# Fitting a nanobody to deoxyribose-phosphate aldolase

This largely helical site on bacterial deoxyribose-phosphate aldolase mixes nonpolar side chains with charged ones, mostly acidic. A binder must cover the greasy surface without stranding those charges away from water or a partner. All structures and outcomes here are computed predictions, untested by experiment.

Target sequence: MKQDDIAKYIDHTVLAANATRDKIEQICKEADQYKFASVCVNSCWVSLCAKLLEKSEVKVCTVVGFPLGAMSSESKAYEAKKAVLAGADEVDMVINIGYLKNHDDDLVQDDITMVKAASGKATLKVIIETCLLNDEEKVRACRLAKASGADYVKTSTGFSTGGATVEDIKLMRKTVGPELGVKASGGVRTYADARAMVDAGATRIGASAGIAIVEGQHGAH

Starting nanobody: QVQLQESGGGLVQAGGSLRLSCTASGRTESLGAMGWFRQAPGKEREFVATVILIIDYTDYADSVKGRFTISRDNAKNTVYLQMNSLKPEDTAVYYCAAALLGEVRLRRGYSYWGQGTQVTVSS

This is the structural model for those sequences.
């Protein structure tokens, strides 16, 4: 962990509905400068990000079925397919929370499988929205996501009542094993926050405060 | 408001091939998936293959992977099931099925069905 540059964990995120081109250009420039893992943007901005980051190692991540997860599976899959064709390297989908709570586990799996298929070779992360789930539901969601071909399980959209917690990251890591990705998102604002999530088992961090996180590693807490 | 018509069934020796066709008519623009199911005597209907139309994704039952291929001709609103290396256990009535946009559940959610075509594989 001492050699571990926190910047490499960060998906530099702008998902506000009112984000403009200037903001997207700014976050692409920042991500390239700080060597973040990715930019994370709404799907309409993917092609712009892919062009701006064409010569960079920074990946383009987008969200689909976001933030509610209650869209039809073919709508989520279509959004993913179009985003990948436009240059997305990574796709963060939201699980169907209602199906999960109904114990319609086949429907939860079918949803994720369809989006995985549509995402091709792109990395797929599945947001389970931990703040809306009890511990049994968190475990079951992670197991279903892994069984359906997810590359990551992810805690939160950032648009609901809660974000990442150390307890949830530990539970998700234990559930999916040592190899699958775990992404912490929602409320990660400082270097101390980000380090705690990584120590708990996260391998990616979704944050809008990526610069502050990196600068906190080199100075204040 | 969608009608499905299968063709191409018949009798074939083990190891042989058949190609099934299914043509959709009516309000075909409302379809999200087309696929094939089969039912052997005394057994429940089982999934064989499907194509999810908007994402052009194909899925196959494990029992037919590598032997069967689903394909489509969009101009004719037709899907095909090419069945190679046929075995006696592939003997069944084969049904074309279709699901509406918004109702696709990969291997389930199929609301429209053809009348079926018999495939018999002799040993």
């Amino acid at each position: 962990m001492k050699q571990d540059d926190i910047a490499k964990y960060i998906d530099h995120t702008v998902l506000a509905a009112n984000a403009t081109r200037d903001k997207i250009e700014q976050i692409c420039k920042e991500a390239d400068q700080y060597k973040f893992a990715s930019v994370c943007v709404n799907s309409c901005w993917v092609s712009l990000c892919a062009k701006l980051l064409e010569k960079s190692e920074v990946k383009v991540c987008t969200v689909v079925g976001f933030p509610l997860g209650a869209m039809s599976s073919e709508s989520k899959a279509y959004e993913a397919k179009k985003a990948v064709l436009a240059g997305a390297d990574e796709v963060d989908m939201v699980i169907n929370i209602g199906y999960l709570k109904n114990h319609d586990d086949d429907l939860v799996q079918d949803d994720i499988t369809m989006v995985k298929a549509a995402s091709g070779k792109a990395t797929l992360k599945v947001i389970i929205e931990t703040c809306l789930l009890n511990d049994e539901e968190k475990v079951r969601a992670c197991r279903l996501a892994k069984a359906s071909g997810a590359d990551y399980v992810k805690t939160s959209t950032g648009f609901s009542t809660g974000g990442a917690t150390v307890e949830d990251i530990k539970l998700m890591r234990k559930t999916v094993g040592p190899e699958l990705g775990v992404k912490a998102s929602g409320g990660v604002r400082t270097y101390a926050d980000a380090r705690a999530m990584v120590d708990a088992g996260a391998t990616r961090i979704g944050a809008s405060a990526g610069i502050a996180i990196v600068e906190g590693q080199h100075g204040a807490h | 408001q969608v009608q499905l018509q299968e063709s191409g069934g018949g009798l074939v020796q083990a190891g042989g091939s058949l190609r099934l066709s299914c043509t959709a008519s009516g309000r075909t623009e409302s379809l999200g998936a087309m696929g094939w199911f089969r039912q052997a005597p005394g057994k429940e209907r089982e999934f064989v293959a499907t194509v999810i139309l908007i994402i052009d994704y194909t899925d196959y039952a494990d029992s037919v992977k590598g032997r069967f291929t689903i394909s489509r001709d969009n101009a004719k609103n037709t899907v095909y099931l090419q069945m190679n290396s046929l075995k006696p256990e592939d003997t069944a009535v084969y049904y074309c099925a279709a699901a509406l946009l918004g109702e696709v559940r990969l291997r389930r959610g199929y609301s429209y069905w053809g009348q079926g075509t018999q495939v018999t594989v002799s040993s």

Numbering is sequential along each chain, with no antibody scheme. Each variant is compared with the parent sequence, the best design so far.

## 1. Position 54

Problem: Is binding preserved when binder isoleucine 54 is changed to tryptophan?

Solution: No, predicted binding is reduced. Ile54, in the CDR2 loop, rests against target Tyr78, whereas the variant cannot be placed reliably. The large indole ring may not fit. The parent sequence stays.

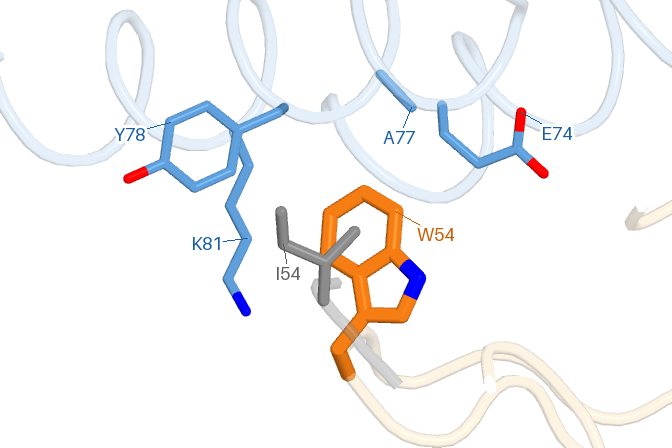
Binder isoleucine 54 (gray) to tryptophan (orange), with target Glu74, Ala77, Tyr78 and Lys81 (blue). The close-ups each come from a single predicted structure, whose polar contacts are dashed; the text counts only contacts that most of the models share.

## 2. Positions 34 and 101

Problem: Is binding worse or better with binder methionine 34 to valine and leucine 101 to serine?

Solution: Better, by prediction. Position 34, in CDR1, has no consistent target contact with either residue, and position 101, in CDR3, only grazes target Glu74 before and after. Elsewhere, binder Ile52 gains contact with target Met114. Serine may suit an acidic neighbour better than leucine does, but this variant cannot separate the swaps. Both are carried forward.

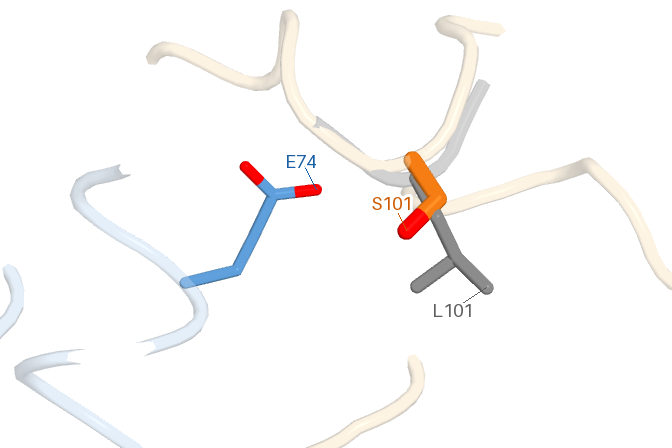
Binder leucine 101 to serine, with target Glu74.

## 3. Position 106

Problem: Good or bad for binding: binder leucine 106 to isoleucine?

Solution: Good, as modelled. At this CDR3 position, both isomers lie against target Thr113 and Met114, so the contacts do not explain the gain. Branching nearer the backbone may fit the helix surface more snugly. Ile106 joins the parent sequence.

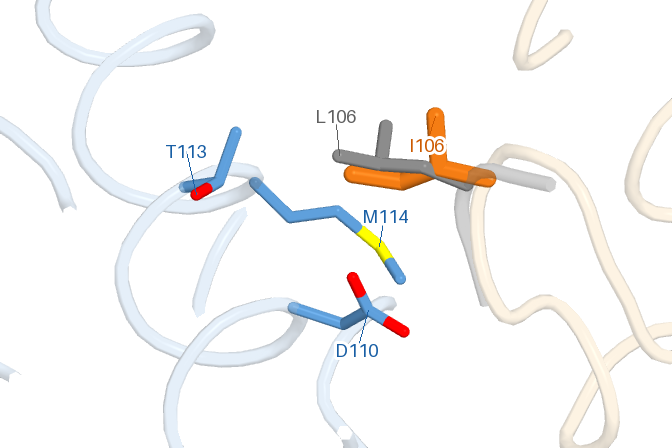
Binder leucine 106 to isoleucine, with target Asp110, Thr113 and Met114.

## 4. Position 108

Problem: Predict how binder arginine 108 to asparagine affects complex formation.

Solution: It is predicted to leave complex formation about the same. Arg108, in CDR3, leans on target Asp106 and forms salt bridges with it and Asp110, while asparagine makes no lasting contact. The bridges may barely repay the cost of taking their charges out of water. The swap is not kept.

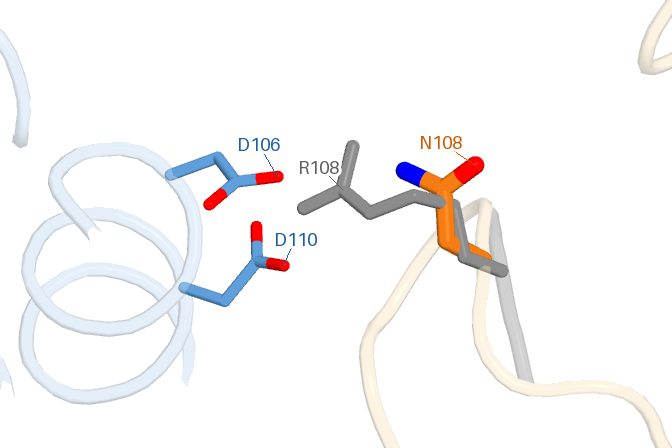
Binder arginine 108 to asparagine, with target Asp106 and Asp110.

## 5. Position 101

Problem: With serine 101 to leucine, does the binder become less sticky toward the target?

Solution: Yes, it is predicted to be less sticky. Both residues merely brush target Glu74, but a larger, greasy group may sit poorly beside a carboxylate. Because binder Val34 remains, this reversal shows that Ser101 helps in its own right. Serine stays.

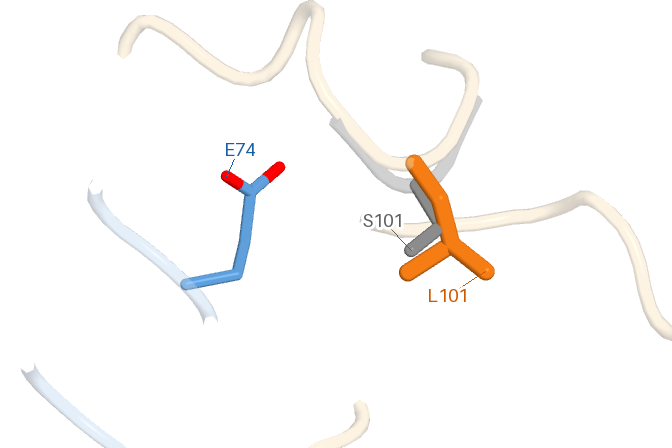
Binder serine 101 to leucine, with target Glu74.

## 6. Position 105

Problem: Is binding preserved with binder arginine 105 to leucine?

Solution: No, computed binding is reduced. Either side chain at this CDR3 position presses against target Leu107, so the contacts leave the loss unexplained. Arginine's positive charge may complement the acidic surroundings, including target Asp110. Arg105 is retained.

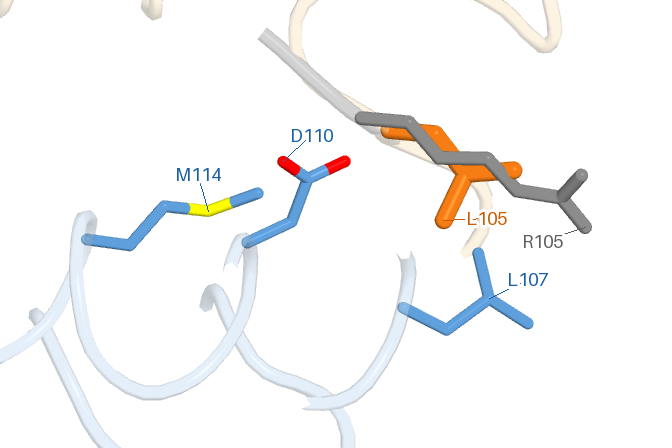
Binder arginine 105 to leucine, with target Leu107, Asp110 and Met114.

## 7. Position 101

Problem: Is binding worse or better with binder serine 101 to arginine?

Solution: Worse, in the prediction. Arginine could in principle pair with target Glu74, yet it only skims that residue, as serine does. Since leucine also loses here, small size may matter more than opposite charge. The parent sequence is unchanged.

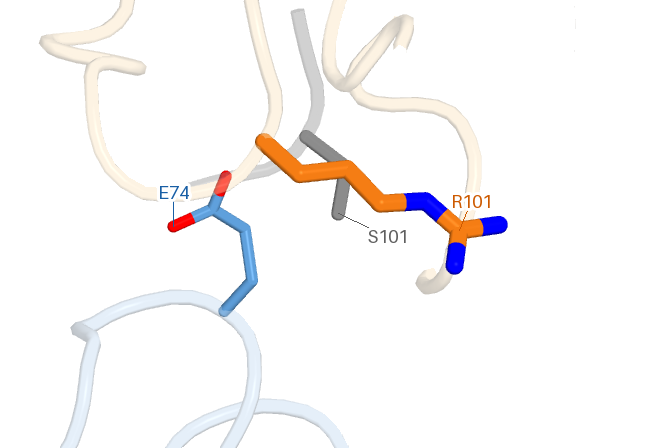
Binder serine 101 to arginine, with target Glu74.

## 8. Positions 101 and 105

Problem: Good or bad for binding: binder serine 101 to leucine with arginine 105 to leucine?

Solution: Very bad, as predicted. In the parent sequence, Ser101 grazes target Glu74 and Arg105 lies on target Leu107. The variant has no dependable bound arrangement from which to read contacts. Each swap hurts alone, and their costs appear to accumulate. Neither is kept.

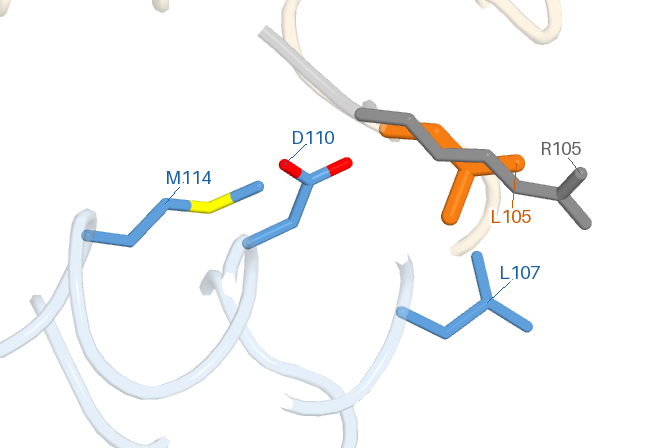
Binder arginine 105 to leucine, with target Leu107, Asp110 and Met114.

## 9. Position 104

Problem: Predict the effect of binder valine 104 to serine on complex formation.

Solution: Complex formation is predicted to be disfavoured. Val104, in CDR3, nestles against target Glu74 and Met114, which serine hardly reaches. Binder Ile52 also loses its contact with Met114. Valine's branched hydrocarbon probably fills space that the smaller, polar serine leaves open. Valine stays.

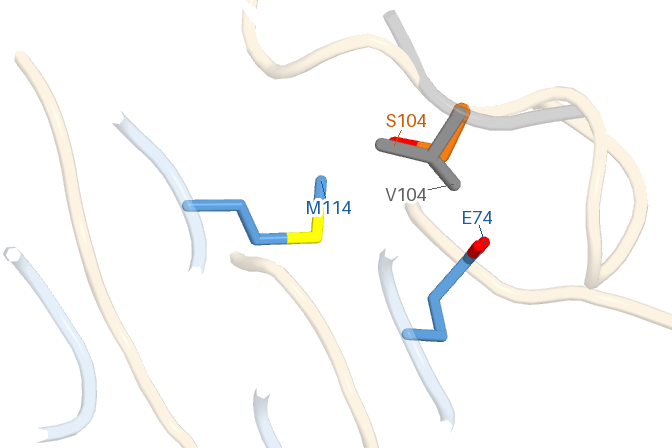
Binder valine 104 to serine, with target Glu74 and Met114.

## 10. Position 54

Problem: Does isoleucine 54 to aspartate make the binder less sticky toward the target?

Solution: Yes, it is expected to be less sticky. Ile54 sits against target Glu74 and Tyr78, while aspartate makes only glancing contact with Tyr78 and Lys81. The likely costs are lost nonpolar packing and a negative charge near Glu74. The swap is dropped.

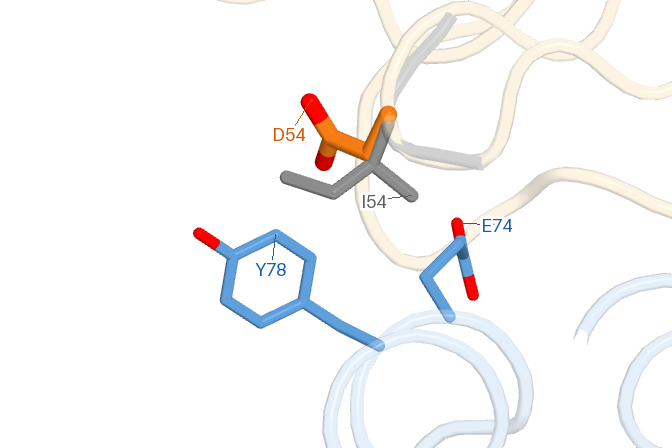
Binder isoleucine 54 to aspartate, with target Glu74 and Tyr78.

## 11. Positions 105 and 108

Problem: Is binding preserved with binder arginine 105 to tyrosine and arginine 108 to asparagine?

Solution: No, modelled binding is reduced. Tyr105 still meets target Leu107, but Asn108 gives up the salt bridges to target Asp106 and Asp110. In CDR2, Ile54 loses its packing against target Glu74, and Ile55 its backbone hydrogen bond to target Lys81. Asn108 alone is roughly neutral, which points to the tyrosine or to removing both positive charges together. Both arginines remain.

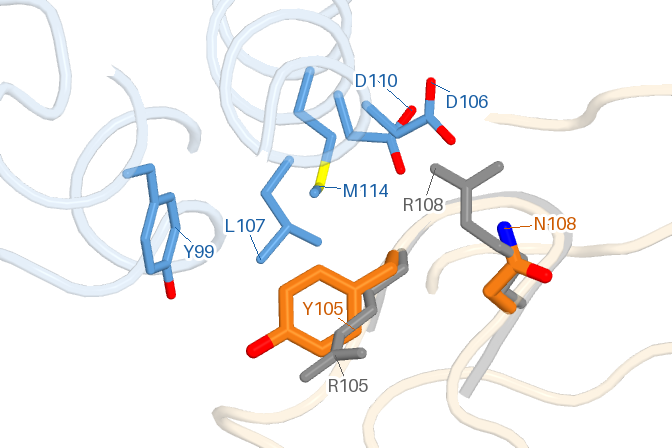
Binder arginine 105 to tyrosine and arginine 108 to asparagine, with target Tyr99, Asp106, Leu107, Asp110 and Met114.

## 12. Position 57

Problem: Is binding worse or better with binder tyrosine 57 to tryptophan?

Solution: Predicted binding is better. Both aromatic residues at this CDR2 position cover target Ala117, and the gain comes even though binder Ile52 loses contact with target Met114. Alanine's small side chain may leave room for the broader ring to lie against the helix. Trp57 enters the parent sequence.

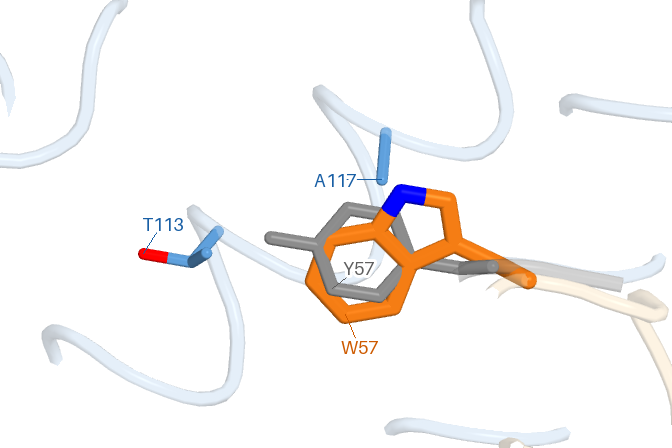
Binder tyrosine 57 to tryptophan, with target Thr113 and Ala117.

## 13. Positions 106 and 108

Problem: Good or bad for binding: binder isoleucine 106 to leucine with arginine 108 to glycine?

Solution: Bad, by a large predicted margin. Leu106 keeps isoleucine's contacts with target Asp110, Thr113 and Met114, while Gly108 loses the salt bridges to target Asp106 and Asp110. Binder Ile52 regains contact with Met114 as binder Val104 loses it. Leucine already trails isoleucine in variant 3, and glycine may loosen the loop, but their shares of the loss are unknown. Neither is adopted.

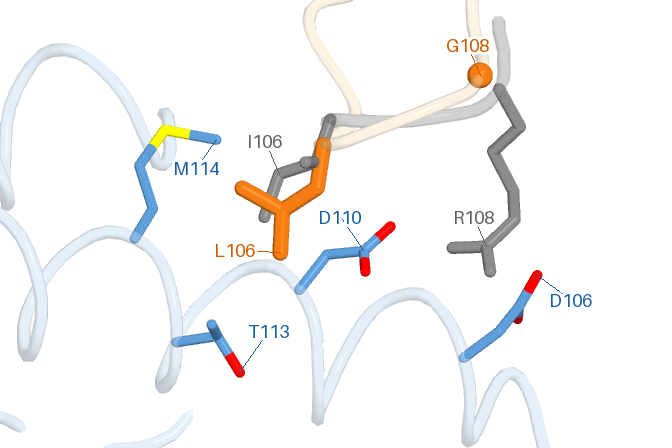
Binder isoleucine 106 to leucine and arginine 108 to glycine, with target Asp106, Asp110, Thr113 and Met114.

## 14. Positions 101 and 106

Problem: Predict how binder serine 101 to histidine and isoleucine 106 to asparagine affect complex formation.

Solution: Complex formation is predicted to be strongly disfavoured. In the current parent sequence, Ser101 hydrogen-bonds to target Glu74, and Ile106 rests on target Asp110, Thr113 and Met114. The variant finds no convincing placement. Histidine may be too bulky and asparagine too polar, although neither swap is tested alone. Both are discarded.

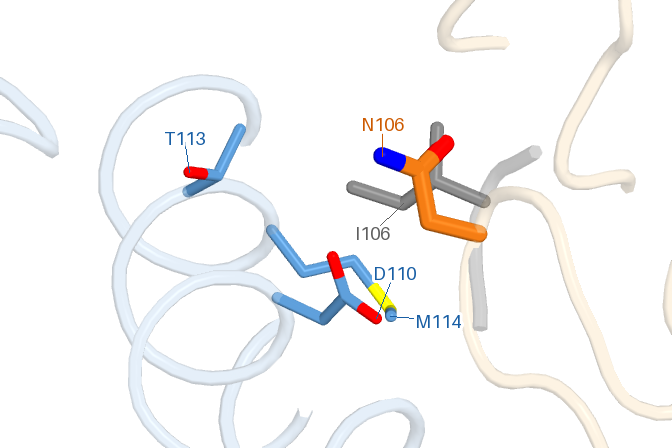
Binder isoleucine 106 to asparagine, with target Asp110, Thr113 and Met114.

## The resulting design

The best design is variant 12, carrying methionine 34 to valine, tyrosine 57 to tryptophan, leucine 101 to serine and leucine 106 to isoleucine. It is predicted to be far better than the starting nanobody, with moderate confidence in the modelled interface.

Final sequence: QVQLQESGGGLVQAGGSLRLSCTASGRTESLGAVGWFRQAPGKEREFVATVILIIDWTDYADSVKGRFTISRDNAKNTVYLQMNSLKPEDTAVYYCAAALSGEVRIRRGYSYWGQGTQVTVSS

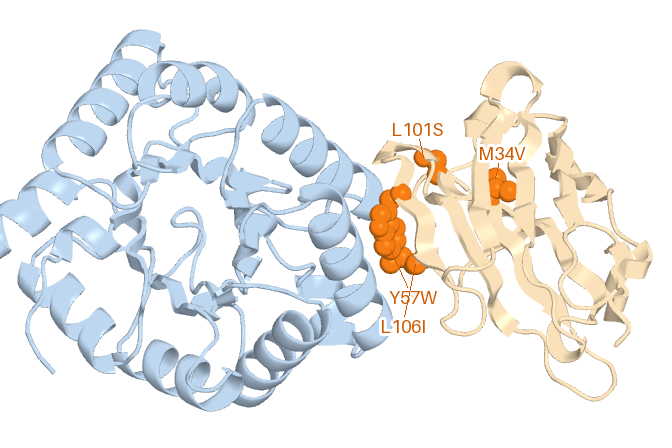
The whole final complex, with the target pale blue, the binder pale orange and side chains that differ from the start as orange spheres.

## What this target wants

In the binder's CDR2, the predictions favour a medium-sized nonpolar residue at 54, against target Glu74 and Tyr78, and a broad aromatic ring at 57, over target Ala117. Binder Ile55 contacts target Ala77, Lys81 and Ala118 and makes a backbone hydrogen bond to Lys81, though alternatives there are untested.

In CDR3, they favour a small polar serine at 101, which hydrogen-bonds to target Glu74, as does the backbone of binder Gly102. Branched nonpolar Val104 and Ile106 suit the surface around target Met114. Arginine is preferred at 105, beside target Leu107. Binder Arg108 pairs with target Asp106 and Asp110, although asparagine as a single swap does about as well.

The predictions argue against tryptophan or aspartate at 54, bulky residues at 101, serine at 104, and leucine at 105 or 106. Tyrosine at 105, asparagine at 106 and glycine at 108 are also suspect, but only on the evidence of paired swaps.